# Substitutions in an antibody Fv against a nucleotidyltransferase domain-containing protein

The target was a nucleotidyltransferase domain-containing protein from an Acidobacteriota bacterium.

Target sequence: MKKNAKEIQSLCRQIVENFNPQKIILFGSHAYGKPNEDSDVDLLVIMPFEGDNAYKGVEILLSLKTKIPLDLLVRTSEQVGARIEMEDFFMREIMEQGKVLYESDNARMG

Starting Fv, numbered sequentially along each chain: VH: QVQLQHSGGGLEQPGGSLRISCAASGFTLSLYGISWVRQAPGKGLQWVSTIWGSGSDTHYADSVRGRFTVSRDTSKNMVYLQMNSLRVEDTALYYCVKDDDYDDFWGQGTLVTVSS VL: DIQMTQSPATLSVSPGETVTLSCRASQSGFSWLAWYRHKAGQAPMILVSGYDRRASGAPARFSGSGYGTEFTLTITSLQSEDFAVYYCLQQYGDTVTFGQGTKVEVK

Backbone model:
Amino acid sequence: MKKNAKEIQSLCRQIVENFNPQKIILFGSHAYGKPNEDSDVDLLVIMPFEGDNAYKGVEILLSLKTKIPLDLLVRTSEQVGARIEMEDFFMREIMEQGKVLYESDNARMG
Amino acid sequence: QVQLQHSGGGLEQPGGSLRISCAASGFTLSLYGISWVRQAPGKGLQWVSTIWGSGSDTHYADSVRGRFTVSRDTSKNMVYLQMNSLRVEDTALYYCVKDDDYDDFWGQGTLVTVSS
Amino acid sequence: DIQMTQSPATLSVSPGETVTLSCRASQSGFSWLAWYRHKAGQAPMILVSGYDRRASGAPARFSGSGYGTEFTLTITSLQSEDFAVYYCLQQYGDTVTFGQGTKVEVK
């Protein structure tokens, strides 16, 4: 199965440089499935922000220079925490089985 | 500013083991792929291995798969190549290389000699 | 795996000439292609990547082109530092392969 490791690394770096997130997690088929050429790259970006999750997601997506299919979720650490407390299976799977691509020093201390 | 400083090269016997290292500075190691590339005496360049920023996404040339392991320690800004079951044909100058999309940065290399 | 074949193996030319080096991949697909200049005693220098994108720091006299399995590096007005060995490199998925090299030497 062909992987897009170079492209995923580039996406991660672009997000870090432009938005200074707390954490980026790869999930879905590229983290724990069997991706194919048409599989989306699934990223969760954890960072502080105000306003609507979807607007922030669009802002980040528009800043990226990429040719690969990408699904981007953006959440605050508080939003992630709330979902874990509610036993949200989707968020728990990401946090338990996802591959951490980046974590800031501040997030580790926070 | 970017620096890749090699260490750990030397002489080994066939069947022996050696670990070579690359100390990174001037960039966040977890944001970049690092490759090992070697050149045997009188030969061309040969890709050996790549480790991506997650640390668990590693790839190897067929000639070294199962014998070499690439790894990193981001707290020390180090990349390692553990070379086991060494063969004479592994004799080469080994470079570590930082992948930066359309550019790269090469260390100066370290010599590994495998000879009885 | 992918094999990269460079031609010519050796090229004898004079300073100031324009030359074209060739690289053929054994298969096509989504690949990353780069050209390197390697002078003895120095680390290789990337010149062109992404098929035709000149690397930062590479002199303007270097240009790349190609499609499918056929790729070229053109060097206009050769300088003294250009007498060296040139490698093409292809990345297909997670596999990286260098060509065997083209030696450019003074006539």
């Amino acid at each position: 199965m062909k992987k897009n490791a170079k492209e995923i690394q580039s996406l991660c770096r672009q997000i870090v440089e432009n938005f200074n997130p707390q954490k980026i997690i790869l999930f879905g088929s590229h983290a724990y499935g069997k991706p194919n050429e048409d599989s989306d790259v699934d990223l969760l970006v954890i960072m502080p922000f105000e306003g609507d999750n979807a607007y922030k997601g669009v802002e980040i997506l528009l800043s990226l220079k990429t040719k690969i299919p990408l699904d981007l979720l953006v959440r605050t650490s508080e939003q992630v925490g709330a979902r874990i407390e509610m036993e949200d299976f989707f968020m728990r799977e990401i946090m338990e089985q996802g591959k951490v691509l980046y974590e800031s020093d501040n997030a580790r201390m926070g | 500013q970017v620096q890749l400083q090699h260490s750990g090269g030397g002489l080994e016997q066939p069947g022996g083991s050696l670990r070579i290292s690359c100390a990174a500075s001037g960039f966040t190691l977890s944001l970049y792929g690092i490759s090992w590339v070697r050149q045997a005496p009188g030969k061309g360049l040969q890709w050996v291995s790549t480790i991506w920023g997650s640390g668990s996404d590693t790839h190897y040339a067929d000639s070294v798969r199962g014998r070499f392991t690439v790894s990193r320690d981001t707290s020390k800004n180090m990349v390692y190549l553990q070379m086991n079951s060494l063969r004479v044909e592994d004799t080469a100058l080994y470079y570590c290389v930082k992948d930066d999309d359309y550019d790269d940065f090469w260390g100066q290399g370290t010599l590994v000699t495998v000879s009885s | 795996d992918i094999q990269m074949t460079q031609s010519p193996a050796t090229l004898s030319v004079s300073p100031g000439e324009t030359v074209t080096l060739s690289c053929r991949a054994s298969q096509s697909g989504f690949s990353w292609l780069a050209w390197y200049r390697h002078k003895a005693g120095q680390a290789p220098m990337i010149l062109v990547s992404g098929y035709d994108r000149r690397a930062s720091g590479a002199p303007a006299r270097f240009s790349g082109s190609g499609y499918g399995t056929e790729f070229t590096l053109t060097i206009t007005s050769l300088q003294s530092e250009d007498f060296a060995v040139y490698y093409c490199l292809q990345q297909y998925g997670d596999t990286v392969t260098f060509g065997q090299g083209t030696k450019v030497e003074v006539k």

All structures and binding outcomes here were predicted by computer, and none was measured.

## 1. VH 31 and 52

The first mutant changed VH L to S at position 31 and W to Y at position 52. In the starting design, the initial reference, L31 lay against target R13, V16 and Y102, its backbone hydrogen-bonding to Q9 and R13. W52 covered target A5, K6 and Q9.

The predicted loss was large, and no reliable pose emerged. Both substitutions shrank nonpolar surfaces, so either could have been responsible.

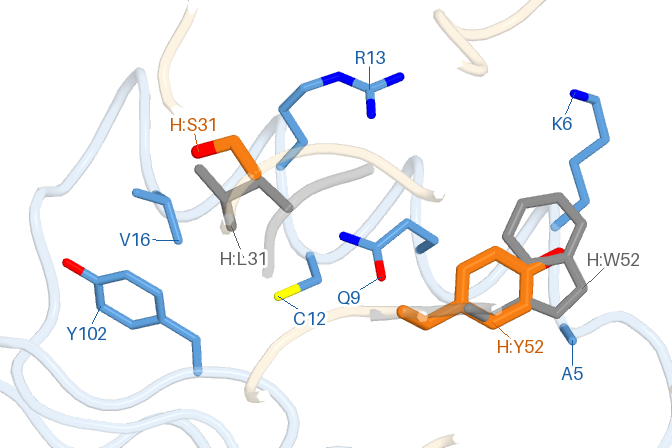
VH L31S and W52Y near target K6, Q9, R13 and V16, with old side chains gray, new ones orange and target residues blue. Here and below, any dashes link polar atoms that lie close in one sampled model; the description keeps to bonds found in a majority of the models.

## 2. VL 93

In CDR-L3, VL G became S at position 93, where glycine had grazed target K2 and K3.

Predicted affinity was essentially unchanged, and the reference stayed. Serine made no lasting contact, perhaps being too short to engage the lysines.

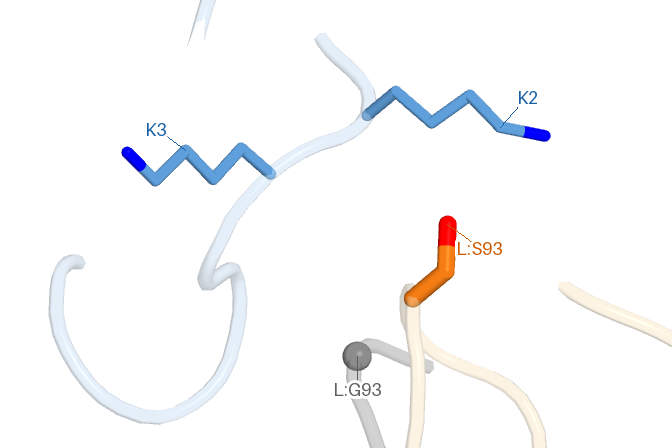
VL G93S beside target K2 and K3.

## 3. VH 31 and 32, VL 94

This mutant combined VH L to V at position 31, VH Y to T at position 32 and VL D to V at position 94. Like L31, Y32 rested on target R13, while D94 only brushed target A5.

It ranked far lower, with no dependable pose. Shortening both side chains around target R13 was a plausible cause, though no substitution was isolated.

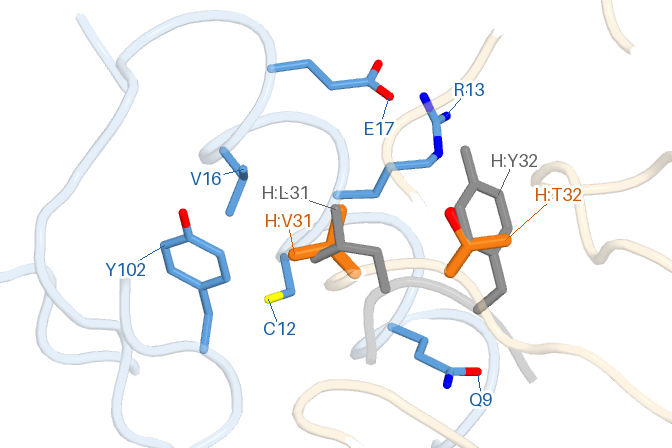
VH L31V and Y32T near target Q9, R13 and V16.

## 4. VH 101, VL 32 and 92

VH D to S at position 101 accompanied VL W to L at position 32 and VL Y to I at position 92. D101 had formed a salt bridge with target R13, a hydrogen bond to S10 and a backbone hydrogen bond to K6. W32 leaned on target K6, and Y92 had no regular contact.

The modelled interaction got much weaker, and its geometry became uncertain. Losing the negative charge, the aromatic face against lysine, or both could explain this.

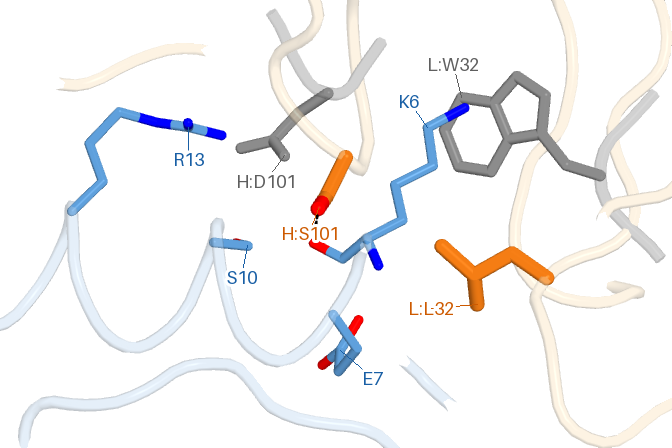
VH D101S and VL W32L near target K6, S10 and R13.

## 5. VH 31

VH L to I at position 31 altered only the CDR-H1 leucine lying against target R13, V16 and Y102.

The mutant came out far behind in the prediction, without a trustworthy pose. Isoleucine is equally large and similarly hydrophobic but branches closer to the backbone, suggesting that shape mattered here.

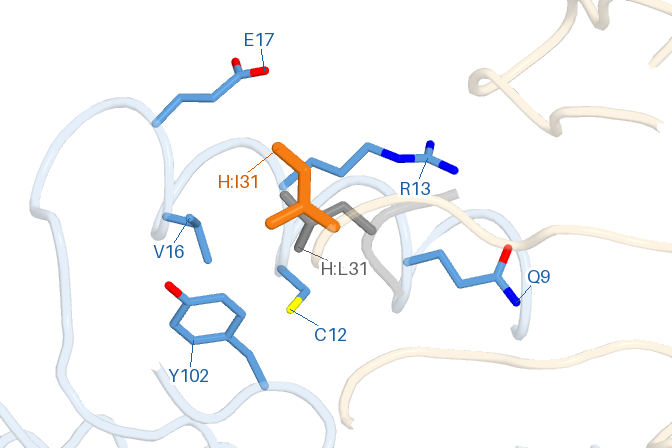
VH L31I near target R13, V16 and Y102.

## 6. VH 53

In CDR-H2, VH G became H at position 53. The glycine backbone had hydrogen-bonded to target Q9.

Predicted affinity decreased sharply, and the Fv could not be placed reliably. A ring probably crowded this close approach to the target helix.

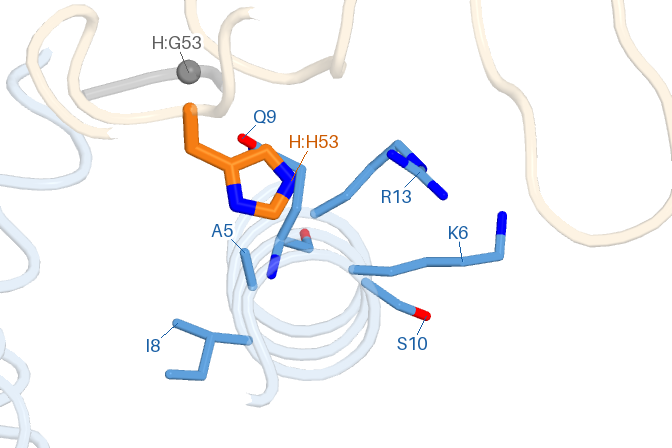
VH G53H laid onto the earlier design's pose, near target A5, I8 and Q9.

## 7. VH 31 and 54

VH L to S at position 31 returned, now with VH S to R at position 54. L31 had met target R13, V16 and Y102, whereas S54 only skimmed Q9, V100 and L101.

A large predicted loss followed, with no settled pose. Given mutant 5, removing the leucine may have sufficed, leaving the arginine's effect unknown.

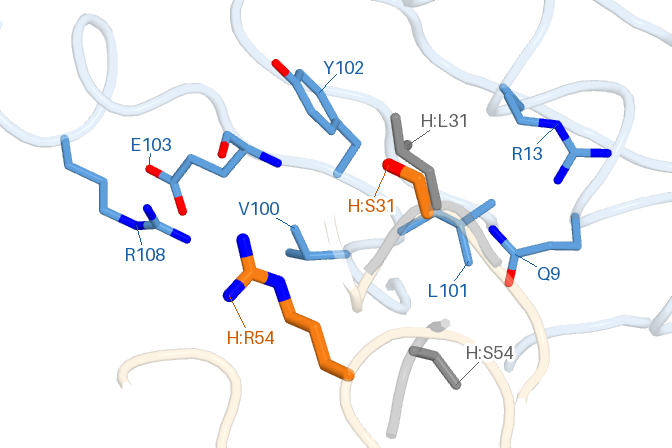
VH L31S and S54R laid onto the earlier design's pose, near target R13, V100 and L101.

## 8. VH 99

VH D to S at position 99 replaced a CDR-H3 aspartate that formed a salt bridge with target K6.

This mutant ranked much lower and lacked a credible pose. Neutral serine cannot balance lysine's charge, so the salt bridge appeared to be an anchor.

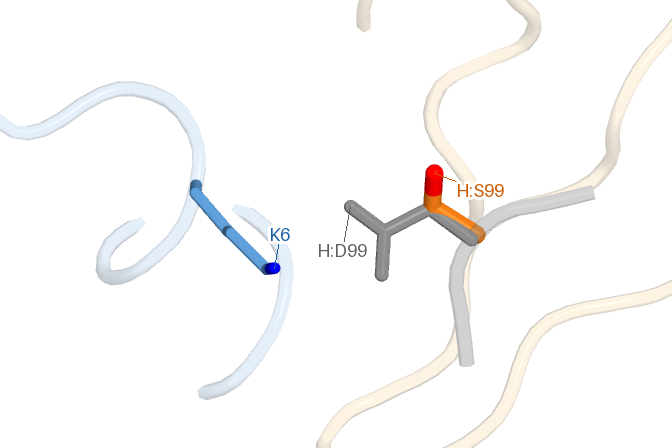
VH D99S beside target K6.

## 9. VH 32 and 53

The substitutions were VH Y to I at position 32 and G to S at position 53. The tyrosine had lain along target R13, and the glycine backbone had bonded to Q9.

The modelled interaction weakened greatly, leaving the pose unresolved. Either losing a ring against arginine or crowding target Q9 might have done it.

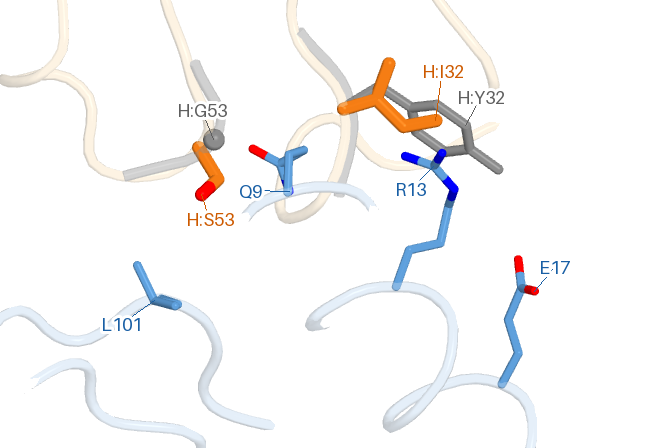
VH Y32I and G53S laid onto the earlier design's pose, near target Q9 and R13.

## 10. VL 91

VL Q to E at position 91 put a negative charge where glutamine had lightly touched target K6.

Predicted affinity decreased, and the reference was kept. Glutamate remained in marginal contact, forming no salt bridge. It may have been partly buried without a partner, but the contacts did not explain the loss.

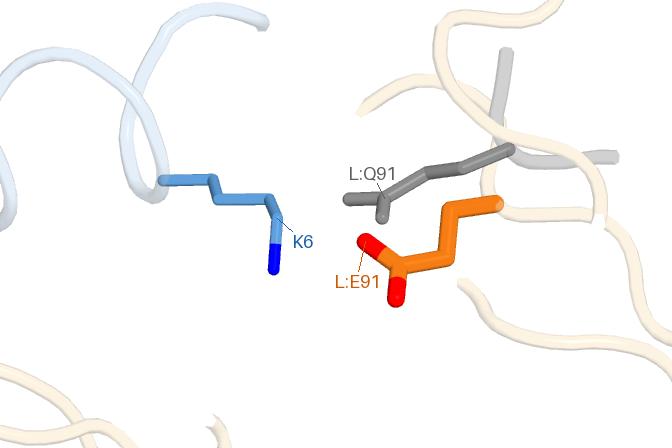
VL Q91E beside target K6.

## 11. VH 31 and 99

VH L to R at position 31 was paired with VH D to N at position 99. L31 had nestled against target R13, V16 and Y102, and D99 had paired with K6.

The prediction put this mutant far behind, with no convincing pose. Placing arginine near target R13 and neutralizing the aspartate probably both hurt, as earlier single substitutions at these positions had.

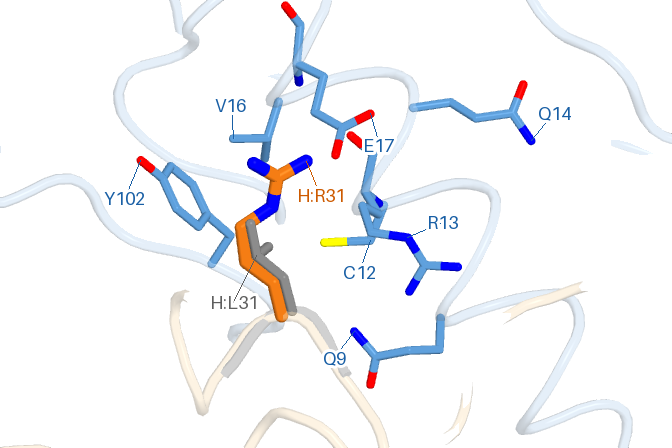
VH L31R laid onto the earlier design's pose, near target R13, V16 and Y102.

## 12. VH 56 and VL 30

VH S to Y at position 56 came with VL F to E at position 30. Both old residues were peripheral, S56 grazing target K99 and F30 grazing target K2.

The result was a predicted gain, and this mutant became the reference. Y56 settled against target L26, K99 and L101, while E30 made no steady contact. An aromatic ring covering leucines and the lysine's hydrocarbon stem was the likelier explanation, though the substitutions were not separated.

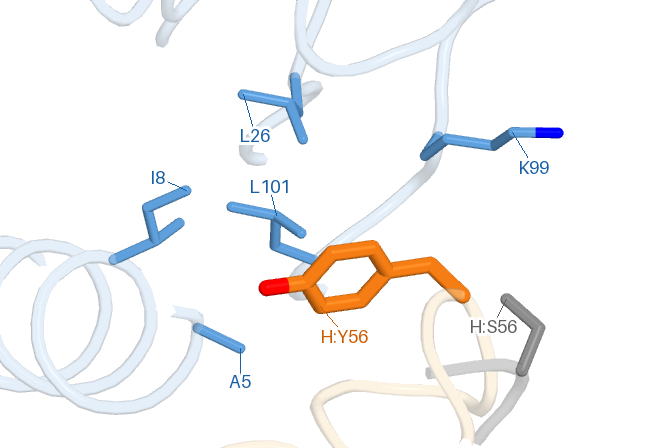
VH S56Y near target L26, K99 and L101.

## 13. VH 54

Next, VH S became T at position 54, where serine had only just reached target V100 and L101.

The mutant ranked higher and took over as the reference. T54 hydrogen-bonded to the target V100 backbone and pressed against L101, so its extra methyl probably added packing while positioning the hydroxyl. VH Y56 gained hydrogen bonds to target Q9 and the A5 backbone but left L26, and VH S30 lost its backbone bond to Q9.

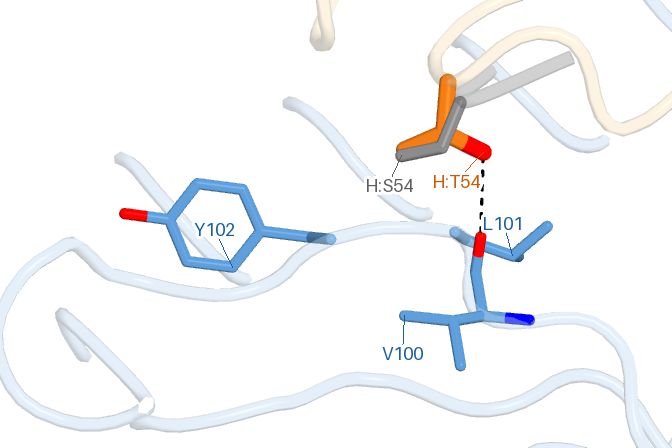
VH S54T near target V100, L101 and Y102.

## 14. VH 53

VH G to L at position 53 added a hydrophobic side chain where the backbone bonded to target Q9.

The modelled interaction got weaker, so mutant 13 remained the reference. L53 kept that bond and contacted target I8, Q9 and L101, and VH S30 regained its bond to Q9. However, VH Y56 lost its bonds to target A5 and Q9, and VH D101 its bond to S10. Making room for leucine apparently disturbed the surrounding network.

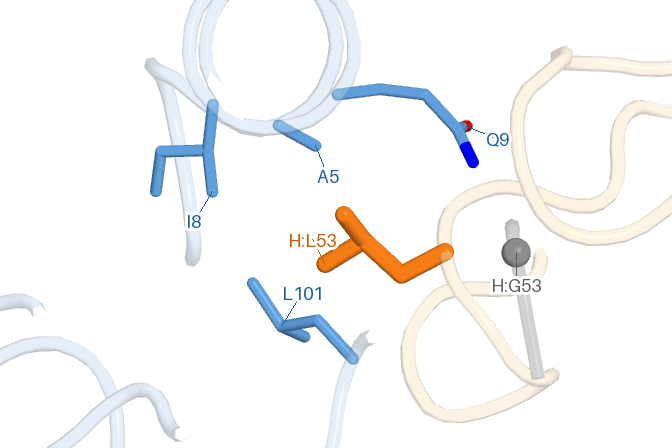
VH G53L near target I8, Q9 and L101.

## 15. VH 29, VL 53 and 93

This mutant carried VH L to F at position 29, VL R to K at position 53 and VL G to Y at position 93. Neither L29 nor R53 consistently touched the target, while the G93 backbone by now hydrogen-bonded to target N4.

It came out ahead in the prediction and became the reference. Y93 lay against target K2 and K3 without the N4 bond, while F29 and K53 made no steady contact. VL Q91 closed against target K6, and VH D101 lost its backbone bond to K6. Tyrosine plausibly reached lysine stems that serine could not, but indirect contributions from the other substitutions remained possible.

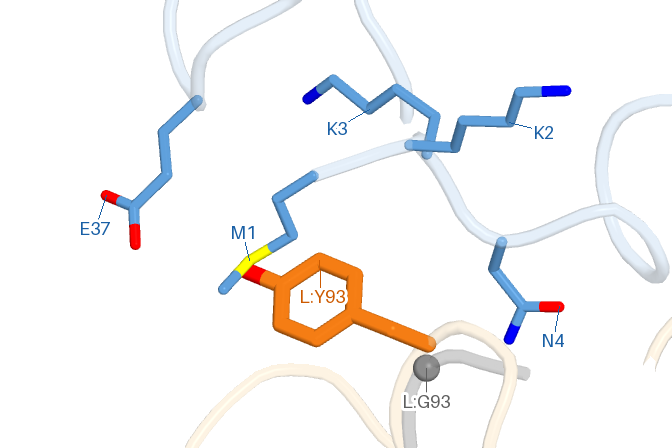
VL G93Y near target K2, K3 and N4.

## What the predictions favored

Mutant 15 was the best design, ranking far above the start with a confidently predicted interface. It carried VH L29F, S54T and S56Y, and VL F30E, R53K and G93Y.

Final Fv: VH: QVQLQHSGGGLEQPGGSLRISCAASGFTFSLYGISWVRQAPGKGLQWVSTIWGTGYDTHYADSVRGRFTVSRDTSKNMVYLQMNSLRVEDTALYYCVKDDDYDDFWGQGTLVTVSS VL: DIQMTQSPATLSVSPGETVTLSCRASQSGESWLAWYRHKAGQAPMILVSGYDKRASGAPARFSGSGYGTEFTLTITSLQSEDFAVYYCLQQYYDTVTFGQGTKVEVK

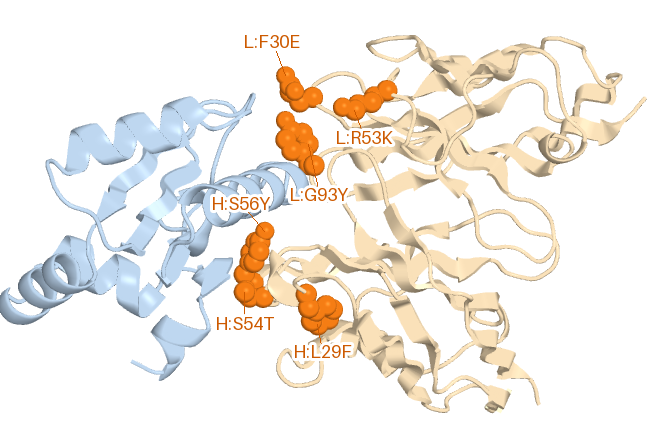
The final complex, with the target pale blue, the binder pale orange and side chains differing from the start as orange spheres.

The predictions favored acidic and aromatic partners for the target helix bearing K6, Q9 and R13. VH D99 paired with K6, and VH D100 and D101 with R13, while VH Y32, VH W52 and VL W32 supplied rings. VH 31 preferred leucine, even over isoleucine, and VH 53 preferred glycine.

Gains came at the margins: threonine at VH 54 against target V100 and L101 and, less certainly, tyrosines at VH 56 against K99 and L101 and at VL 93 against K2 and K3. The changes to avoid were neutralizing the CDR-H3 aspartates, reshaping the central hydrophobic side chains, crowding target Q9 and adding a negative charge at VL 91.